# Reading a Nanobody Interface on an Acidic Bacterial Protein

## The surface under the binder

The surface this binder covers is mostly the face of a β-sheet, edged by a loop and the end of a helix. It carries many acidic residues (E43, D47, E50, E52, E64), with aromatic and greasy patches between them: Y58, W66 and M36. S33 and D34 sit at the helix end, and A90, E91 and K92 form a tail on the opposite side. The target is a DUF3630 family protein from bacteria, and the binder is a nanobody, a single antibody domain that makes contact through three loops, CDR1, CDR2 and CDR3.

Every structure and every outcome here is computed, not measured, so each binding effect is a prediction.

Target sequence: MYVELEVDQEFAAICKQIKEENKSEAEWRLIESDSMFQTENYEGGFDATEMEFCFSYYDAAGREYWFQLPLAQVQEIAAGKSLKLYLREAEK

Starting binder sequence: QVQLQESGGGSVQAGGSLKLSCAASGRISSIRRWGWFRQAPGQDREFVATISGIGYTYYADSVKGRFTISRDNAKNTGYLQMNSLKPEDTAVYYCAAKLSFRYSPIEEFDYWGQGTQVTVSS

Folding the sequences together gives this model.
Amino acid sequence: MYVELEVDQEFAAICKQIKEENKSEAEWRLIESDSMFQTENYEGGFDATEMEFCFSYYDAAGREYWFQLPLAQVQEIAAGKSLKLYLREAEK
Amino acid sequence: QVQLQESGGGSVQAGGSLKLSCAASGRISSIRRWGWFRQAPGQDREFVATISGIGYTYYADSVKGRFTISRDNAKNTGYLQMNSLKPEDTAVYYCAAKLSFRYSPIEEFDYWGQGTQVTVSS
């Protein structure tokens, strides 16, 4: 089961930071553990196993959701494309 | 390769407090999530607490309200403040760290410390 969330300004800011690094997927793979991006309600970084960015979102109740985006979609969001995120509640 | 070292364990009377620290060293950059676990003699290792990179916390019911997990990102250090200690809290306490951003169950961690003994006497 997943929840839909519109890309907000907070998450778009993360996408802009990633785009500003100007790195290919291969370059992101090399610095996986150094690729942490954080805001008030979002955190995430590059997952070299899946070759995608992985993120957590925390709602007002403190529930953790996660979602994944390939670099290309991160770059589209940074460029202002309106996208829906498909979040999965974190497994406990 | 990452090494975790716990400190701050020891003996206290019931009702007392201790603060555990876990220092990360080696080829380390950012710690995604810190965790604390404990193991009493003859028991399975049990989850105690976890904290995310932005401060989201989750606690085992047995310690909720008495223990507080925290972290200092600049020092690559995790902490466990233990208050109102009970004899049943006696165990070896292990810290753990997750560096990968891949989704995993909340109790799954990449690196583990060697443990520090906490003894709570009546």
């Amino acid at each position: 089961m997943y929840v839909e969330l519109e890309v907000d300004q907070e998450f778009a800011a993360i996408c802009k930071q990633i785009k500003e690094e100007n790195k290919s997927e291969a370059e992101w793979r090399l610095i996986e553990s150094d690729s942490m991006f954080q805001t008030e309600n979002y955190e995430g970084g590059f997952d070299a196993t899946e070759m995608e960015f992985c993120f957590s979102y925390y709602d007002a109740a403190g529930r953790e959701y996660w979602f994944q985006l390939p670099l290309a979609q991160v770059q589209e969001i940074a460029a202002g494309k309106s996208l829906k995120l498909y979040l999965r509640e974190a497994e406990k | 390769q990452v090494q975790l070292q716990e400190s701050g364990g020891g003996s206290v009377q019931a009702g007392g407090s201790l603060k555990l620290s876990c220092a990360a060293s080696g080829r380390i950059s950012s710690i995604r999530r810190w965790g604390w676990f404990r193991q009493a003699p003859g028991q399975d290792r049990e989850f105690v607490a976890t904290i995310s990179g932005i401060g989201y916390t989750y606690y085992a019911d047995s310690v909720k309200g008495r223990f507080t997990i925290s972290r200092d990102n600049a020092k690559n250090t995790g902490y466990l403040q233990m208050n109102s200690l009970k004899p049943e809290d006696t165990a070896v306490y292990y810290c753990a760290a997750k560096l990968s951003f891949r989704y995993s169950p909340i109790e799954e961690f990449d690196y583990w410390g060697q443990g520090t003994q906490v003894t709570v006497s009546s």

Residues are numbered sequentially along each chain, not by an antibody scheme.

In the starting model, CDR1 offers arginines to the target's E64 and serines to its helix end. CDR2 lies along the strand at E43 and reaches the target's Y58. CDR3 places F101 by M36, R102 by D47, Y103 on W66 and I106 on K92. Each variant below changes the incumbent, the best design so far.

## The sheet face, the M36 loop and the helix end

The first variant carries R32H/Y103W, one mutation in CDR1 and one in CDR3. Together they probably impair binding, and by a large predicted margin, so the starting design remains the incumbent. There, R32 forms a salt bridge with the target's E64 and a hydrogen bond to its S56, while Y103 packs against W66. The model can't place the variant reliably, so its new contacts are unknown. One plausible reason is charge: histidine is mostly neutral at ordinary pH and would answer E64 less strongly than arginine. The pair was tested together, so the blame can't be divided.

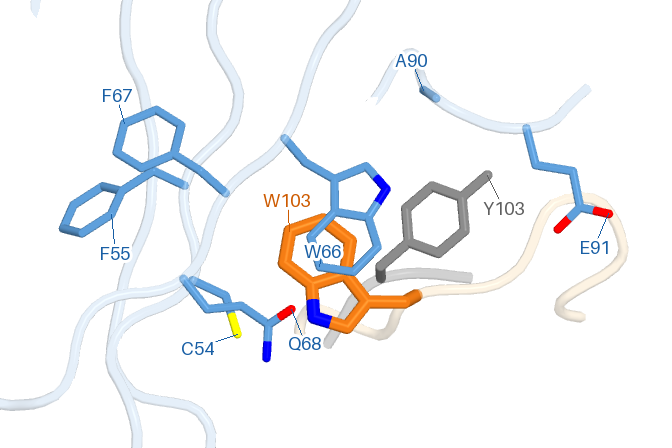
Close-up of Y103W, laid onto the earlier design's pose, with the old side chain in gray, the new one in orange and target residues including W66, Q68 and E91 in blue. Dashes in these pictures mark polar contacts in a single prediction; the text follows the consensus of the predictions, so the two can differ.

Next comes G53N/L99Y/F101I, with one mutation in CDR2 and two in CDR3. For the binder carrying all three, association with the target is predicted to be disfavored relative to the incumbent, which stays in place. G53 makes a backbone hydrogen bond to the target's E43, L99 has no lasting contact, and F101 packs on M36, G44 and G45. No dependable placement comes out for the new residues. Isoleucine has no aromatic ring, so it may cover the M36 patch less well than phenylalanine, but the other two mutations could matter as much.

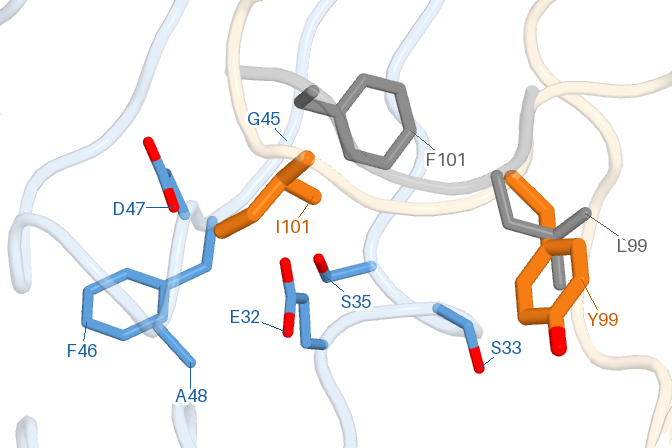
Close-up of F101I and L99Y, laid onto the earlier design's pose, near target residues S33, G45, F46 and D47.

The variant S29H/S30E/Y56P changes two neighbors in CDR1 and a tyrosine in CDR2. This combination appears to impair binding to the target, with a large predicted loss, and is not kept. In the incumbent, the side chain of S29 hydrogen-bonds at the target's S33 and D34, S30 packs on M36, and Y56 packs on the target's Y58 and G62. The variant's own contacts can't be read with any certainty. Proline lacks the aromatic ring that Y56 lays on the target's Y58, which may contribute, though nothing here separates the three.

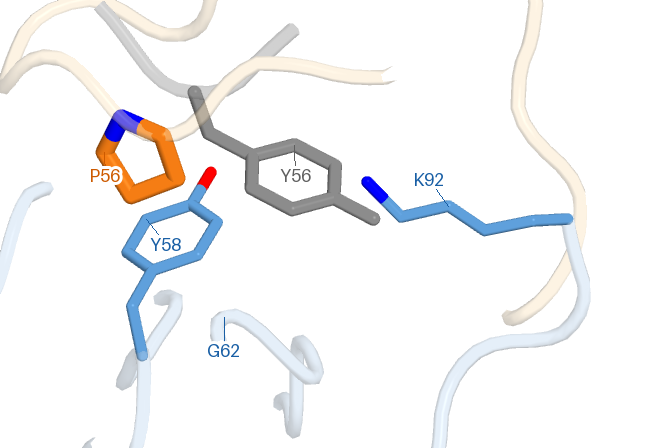
Close-up of Y56P near target residues Y58, G62 and K92.

## CDR3 from W66 to the chain end

P105S is a single mutation in CDR3, near the target's tail. Introducing it into the binder is predicted to raise affinity for the target, and the serine design becomes the new incumbent. P105 only grazes E91. S105 touches E91 and K92, still lightly. Elsewhere, the binder's Y58 gains a hydrogen bond to K92, and F101 now also packs on S33. A small polar residue may simply suit this charged edge better than proline does.

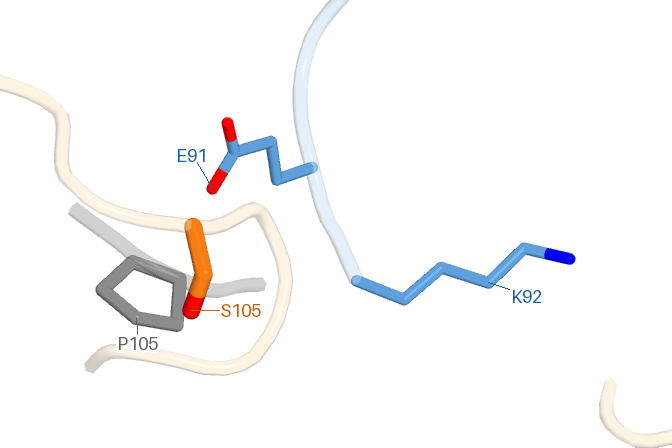
Close-up of P105S near target residues E91 and K92.

Y103R, also in CDR3, replaces the tyrosine that sits on the target's W66. Following this mutation, binding is predicted to be strongly reduced, and the incumbent stays. The arginine still packs on W66, but its positive charge now lies close to the target's R88. S29 gains a hydrogen bond to the backbone of S33, while F101 loses its contact with S33. Repulsion between the two like charges is the likeliest reason for the loss.

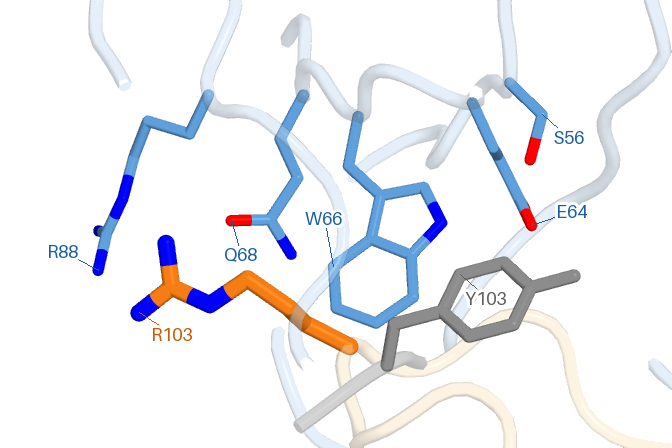
Close-up of Y103R near target residues W66, R88, E64 and Q68.

I106T changes the CDR3 residue that lies over the target's K92. Against the target, this variant is predicted to perform far worse than the incumbent, so isoleucine is retained. I106 packs on K92, and its backbone pairs with the backbone of E91 through a hydrogen bond. Whether threonine preserves either contact is unclear, because the modelled position is unreliable. Threonine is smaller and more polar, so it probably offers less greasy surface to rest on K92.

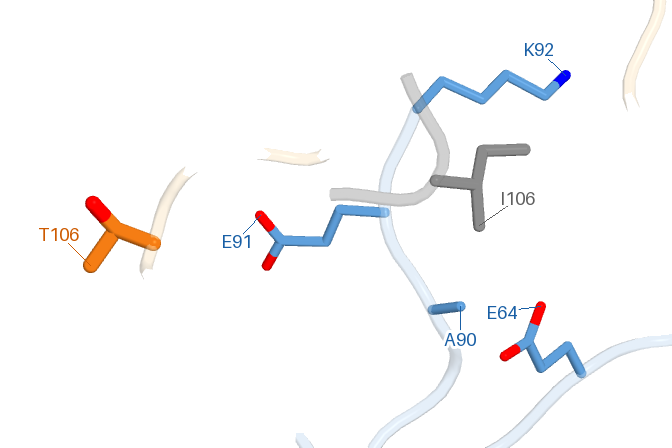
Close-up of I106T, laid onto the earlier design's pose, near target residues E64, A90, E91 and K92.

## The E43 strand and the acidic strands

The variant R33H/S52G pairs a CDR1 mutation with one in CDR2. The two together probably impair binding, with a large predicted drop, and neither is carried forward. R33 forms a salt bridge with the target's E64, while S52 makes only slight contact with E43 and the target's Y58. The model does not settle on a trustworthy arrangement for the replacements. Weakening the charge opposite E64 is a reasonable suspect, but the glycine can't be ruled out.

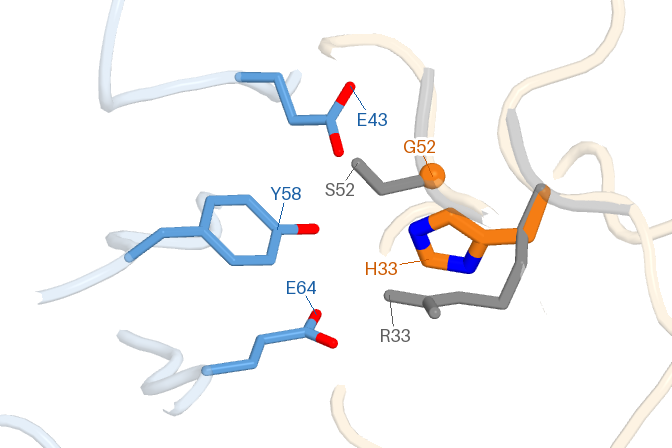
Close-up of R33H and S52G, laid onto the earlier design's pose, near target residues E43, Y58 and E64.

G53S adds a small side chain to CDR2 where there was none. For the binder carrying it, association with the target is predicted to be disfavored relative to the incumbent, which keeps its glycine. Locally, the serine looks productive: it packs on M36, hydrogen-bonds to Q38 and E43, and keeps the backbone hydrogen bond to E43. Its neighbor I54, however, loses both its backbone hydrogen bond to E43 and its packing there, and F101 lets go of S33. The added bulk may disturb neighbors that were already well placed.

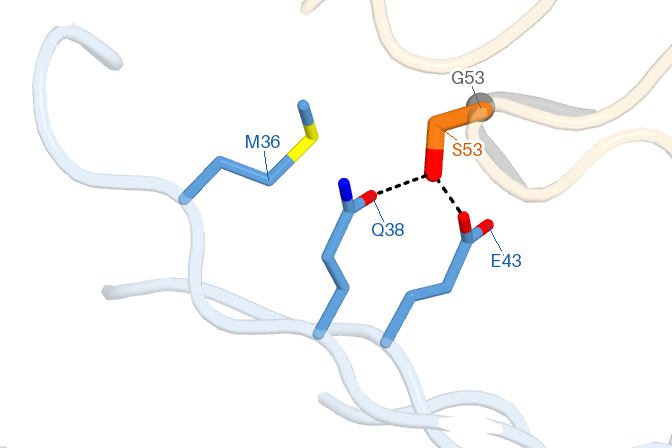
Close-up of G53S near target residues M36, Q38 and E43.

F101L/R102K alters two adjacent CDR3 residues. The pair appears to impair binding to the target in the predictions, so both original residues stay. F101 packs on S33, M36, G44 and G45, whereas L101 keeps only M36 and G45. R102 packs on D47 and E50 and forms a salt bridge with E50. K102 keeps that salt bridge and adds a backbone hydrogen bond to D47, but loses the packing. S105 gains packing on E91, while in CDR1 S29 loses its hydrogen bond to D34 and S30 its contact with M36. The smaller leucine plausibly covers less of the surface, though the lysine may share the blame.

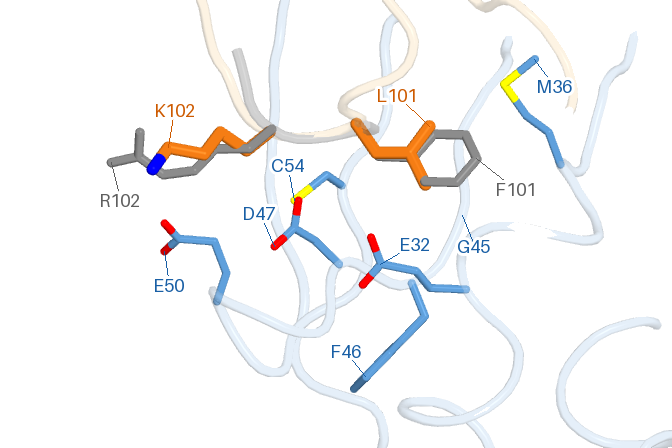
Close-up of F101L and R102K near target residues M36, G45, D47, E50 and C54.

## From the Q38–E43 stretch to the helix end

The variant S30Y/I54V/S105D places one mutation in each of the three loops. Introducing them together is predicted to lower affinity for the target by a large margin, and the incumbent is unchanged. S30 packs on M36. I54 packs on Q38, N41, E43 and the target's Y58, with a backbone hydrogen bond to E43. S105 lies lightly against E91 and K92. The variant's interface can't be modelled reliably. Valine is smaller than isoleucine and may fill the space at 54 less completely, but any of the three could be responsible.

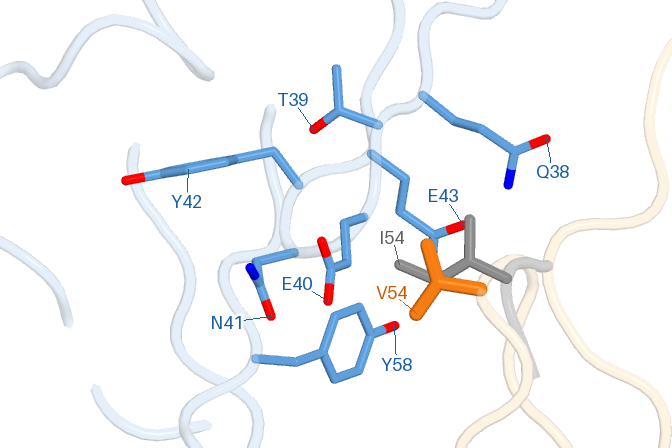
Close-up of I54V near target residues Q38, N41, Y42, E43 and Y58.

R32A/E107T removes a charged side chain from CDR1 and another from CDR3. Following these mutations, binding is predicted to be enhanced, and the pair is carried forward as the new incumbent. R32 had been packing on M36 and hydrogen-bonding to S56, and A32 only skims M36. At 107, both the old glutamate and the new threonine make slight contact with K92. F101 gains packing on E43 and C54 but loses S33, and the binder's Y58 loses its hydrogen bond to K92. The small alanine may leave F101 more room against the sheet, although the gain can't be assigned to either mutation alone.

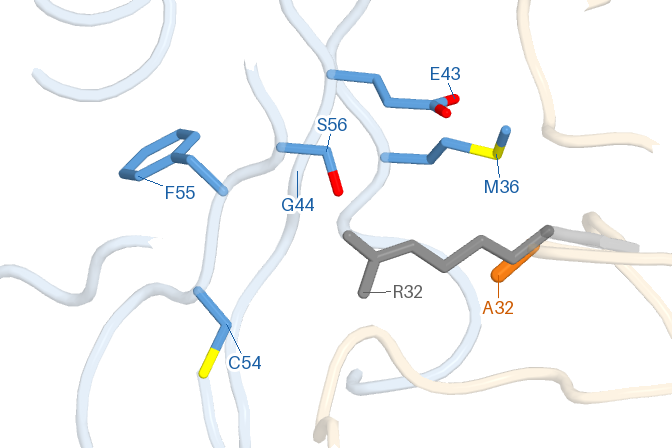
Close-up of R32A near target residues M36, E43, C54 and S56.

S29D puts an acidic residue in CDR1, facing the helix end. Against the target, this variant is predicted to perform far worse than the incumbent, and serine stays. S29 hydrogen-bonds to D34. The aspartate has no dependable modelled position, but its negative charge would arrive beside another one on D34, and repulsion is the likely reason for the loss.

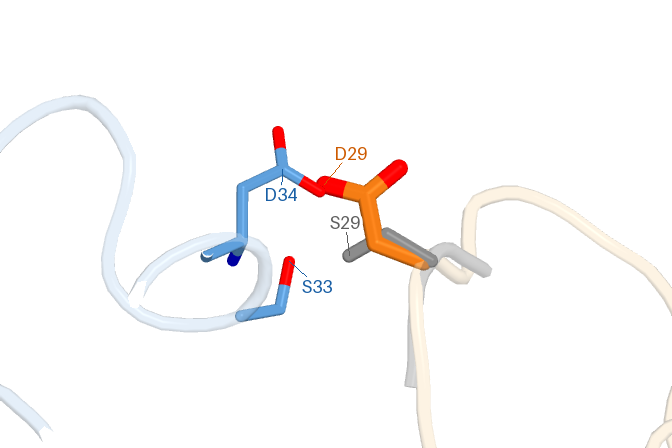
Close-up of S29D, laid onto the earlier design's pose, near target residues S33 and D34.

## CDR1 at M36, and CDR3 over D47 and K92

The variant S30R/I106L enlarges a CDR1 residue and reshapes a CDR3 one. Together they probably impair binding, according to the predictions, and the incumbent holds. Yet the contacts look richer. R30 hydrogen-bonds to the backbone of E32, S35 and F46 and packs on S33, S35 and M36. L106 packs on A90, E91 and K92 and retains the backbone pairing with E91, while Y103 adds packing on R88. Nothing in these contacts explains the poorer result, a reminder that a busier interface isn't always a better one.

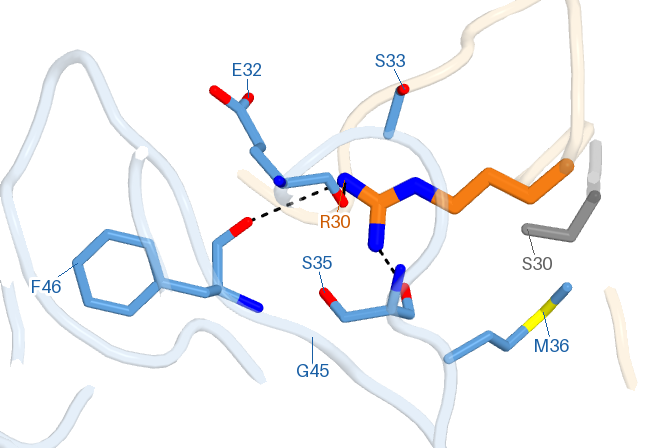
Close-up of S30R near target residues E32, S33, S35, M36 and F46.

T107G strips the side chain from a CDR3 position at the edge of the interface. For the binder carrying it, association with the target is predicted to be strongly disfavored relative to the incumbent, so threonine remains. T107 only brushes K92, and glycine loses even that. In CDR2, S52 also gives up a hydrogen bond to the target's Y58. These are small changes for so large a predicted loss, and the contacts don't fully account for it.

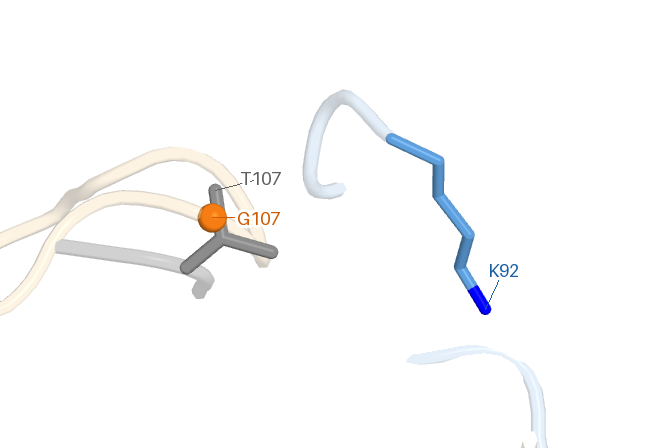
Close-up of T107G near target residue K92.

R102M/S105K changes two CDR3 positions, one over the acidic strands and one by the tail. The combination appears to impair binding to the target severely in the predictions, and the incumbent is kept. R102 packs on D47 and T49 and forms a salt bridge with D47, while the side chain of S105 hydrogen-bonds to the backbone of E91. The replacements can't be positioned with assurance. Methionine has no charge to offer D47, a plausible cause, but the lysine is an equally untested partner.

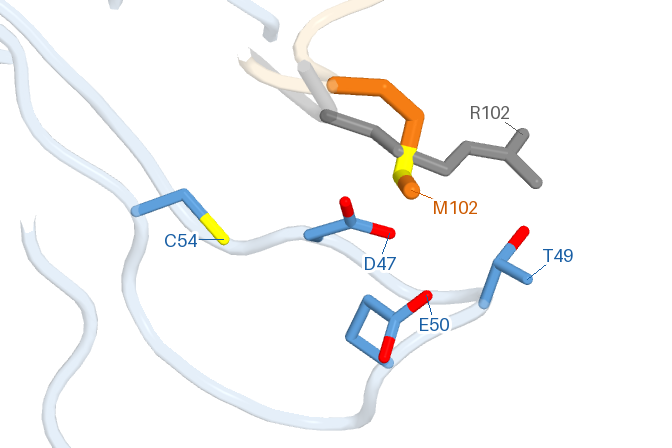
Close-up of R102M near target residues D47, T49, E50 and C54.

## The helix end, the E43 strand and F101's site

The variant I28T/S29M/I54L has two mutations in CDR1 and one in CDR2. Introducing the three together is predicted to raise affinity for the target, and the variant becomes the new incumbent. T28 now lightly touches D34, where I28 had no lasting contact. M29 gives up serine's hydrogen bond to D34 for slight contact with S33 and D34. L54 keeps everything I54 had, including the backbone hydrogen bond to E43, and adds packing on Y42. Y103 also gains a backbone hydrogen bond to R88. The broader greasy contact at 54 may help, but no variant isolates it.

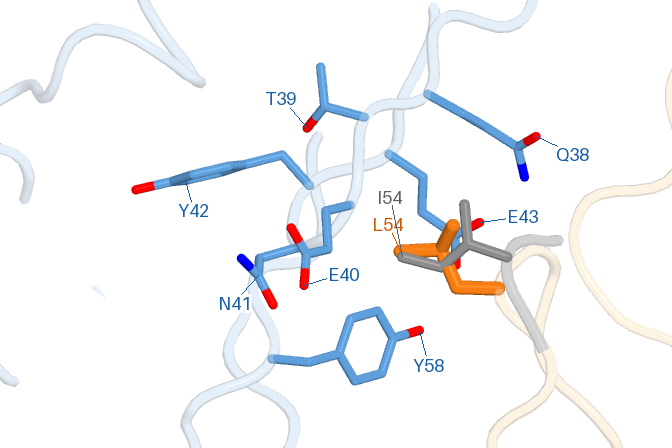
Close-up of I54L near target residues Q38, N41, Y42, E43 and Y58.

R27K/F101L/S105R changes one CDR1 residue and two in CDR3. Following these mutations, binding is predicted to be greatly reduced, and none is adopted. R27 forms a salt bridge with D34, F101 packs on M36, E43, G44 and C54, and S105 lightly touches W66, E91 and K92. What the new side chains do is not resolved by the model. Leucine is smaller than phenylalanine and has no ring, so F101's site may again be less well filled, though the other two mutations cloud the picture.

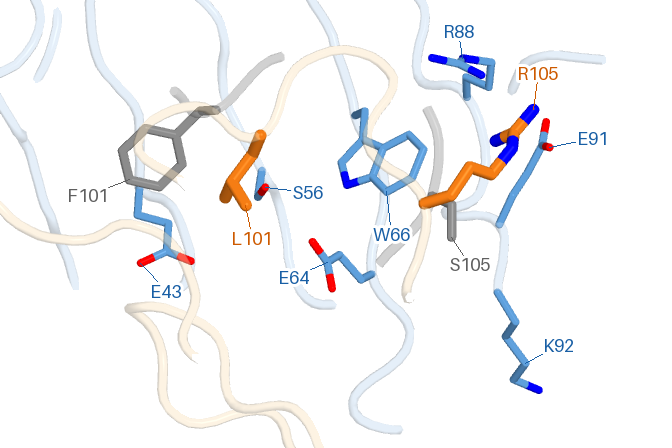
Close-up of F101L and S105R, laid onto the earlier design's pose, near target residues E43, W66, R88, E91 and K92.

The best design overall is therefore the one carrying I28T/S29M/R32A/I54L/P105S/E107T relative to the start. It is predicted to bind far better than the starting design, and its interface is modelled with confidence.

Final binder sequence: QVQLQESGGGSVQAGGSLKLSCAASGRTMSIARWGWFRQAPGQDREFVATISGLGYTYYADSVKGRFTISRDNAKNTGYLQMNSLKPEDTAVYYCAAKLSFRYSSITEFDYWGQGTQVTVSS

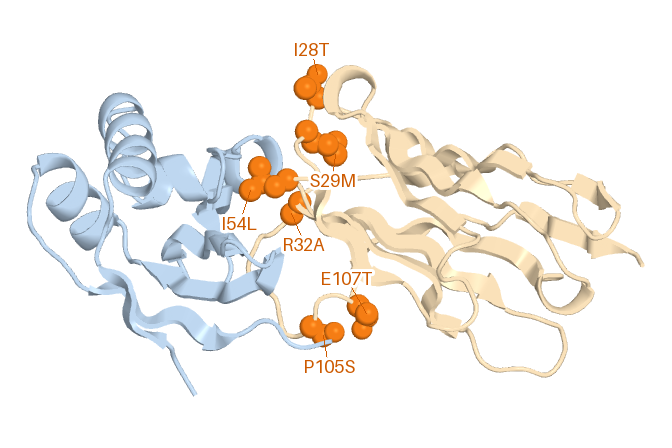
The whole final complex, with the target in pale blue, the binder in pale orange and the side chains that differ from the start as orange spheres.

## What this target wants from a binder

The predictions favor a greasy, aromatic core. Position 101 does best with phenylalanine over M36, E43, G44 and C54; isoleucine and leucine both fared worse, though always alongside other mutations. Position 103 wants tyrosine on W66. Arginine there, tested alone, is strongly disfavored beside R88, and tryptophan fell short in a pair. Isoleucine at 106 is favored over threonine, while leucine remains unresolved.

In CDR2, glycine at 53 is favored over serine, and the larger asparagine also failed in company. Leucine at 54 belongs to a winning trio and valine to a losing one, which hints that this site rewards a larger greasy side chain.

Around this core, the acidic surface appears to suit well-placed arginines: R27 at D34, R33 at E64 and R102 at D47, E50 and E52. Every replacement tried at these positions came with a loss, but never on its own. Positive charge isn't useful everywhere, since the pair that removed R32 was predicted to improve binding.

The edges call for restraint. Serine at 105 is favored over proline, while charged residues there appeared only in losing combinations. Threonine at 107 is favored over glycine. Position 30 kept its serine against larger side chains, again only in combinations. Above all, the predictions advise against an acidic residue at 29, beside D34, and a basic one at 103, beside R88.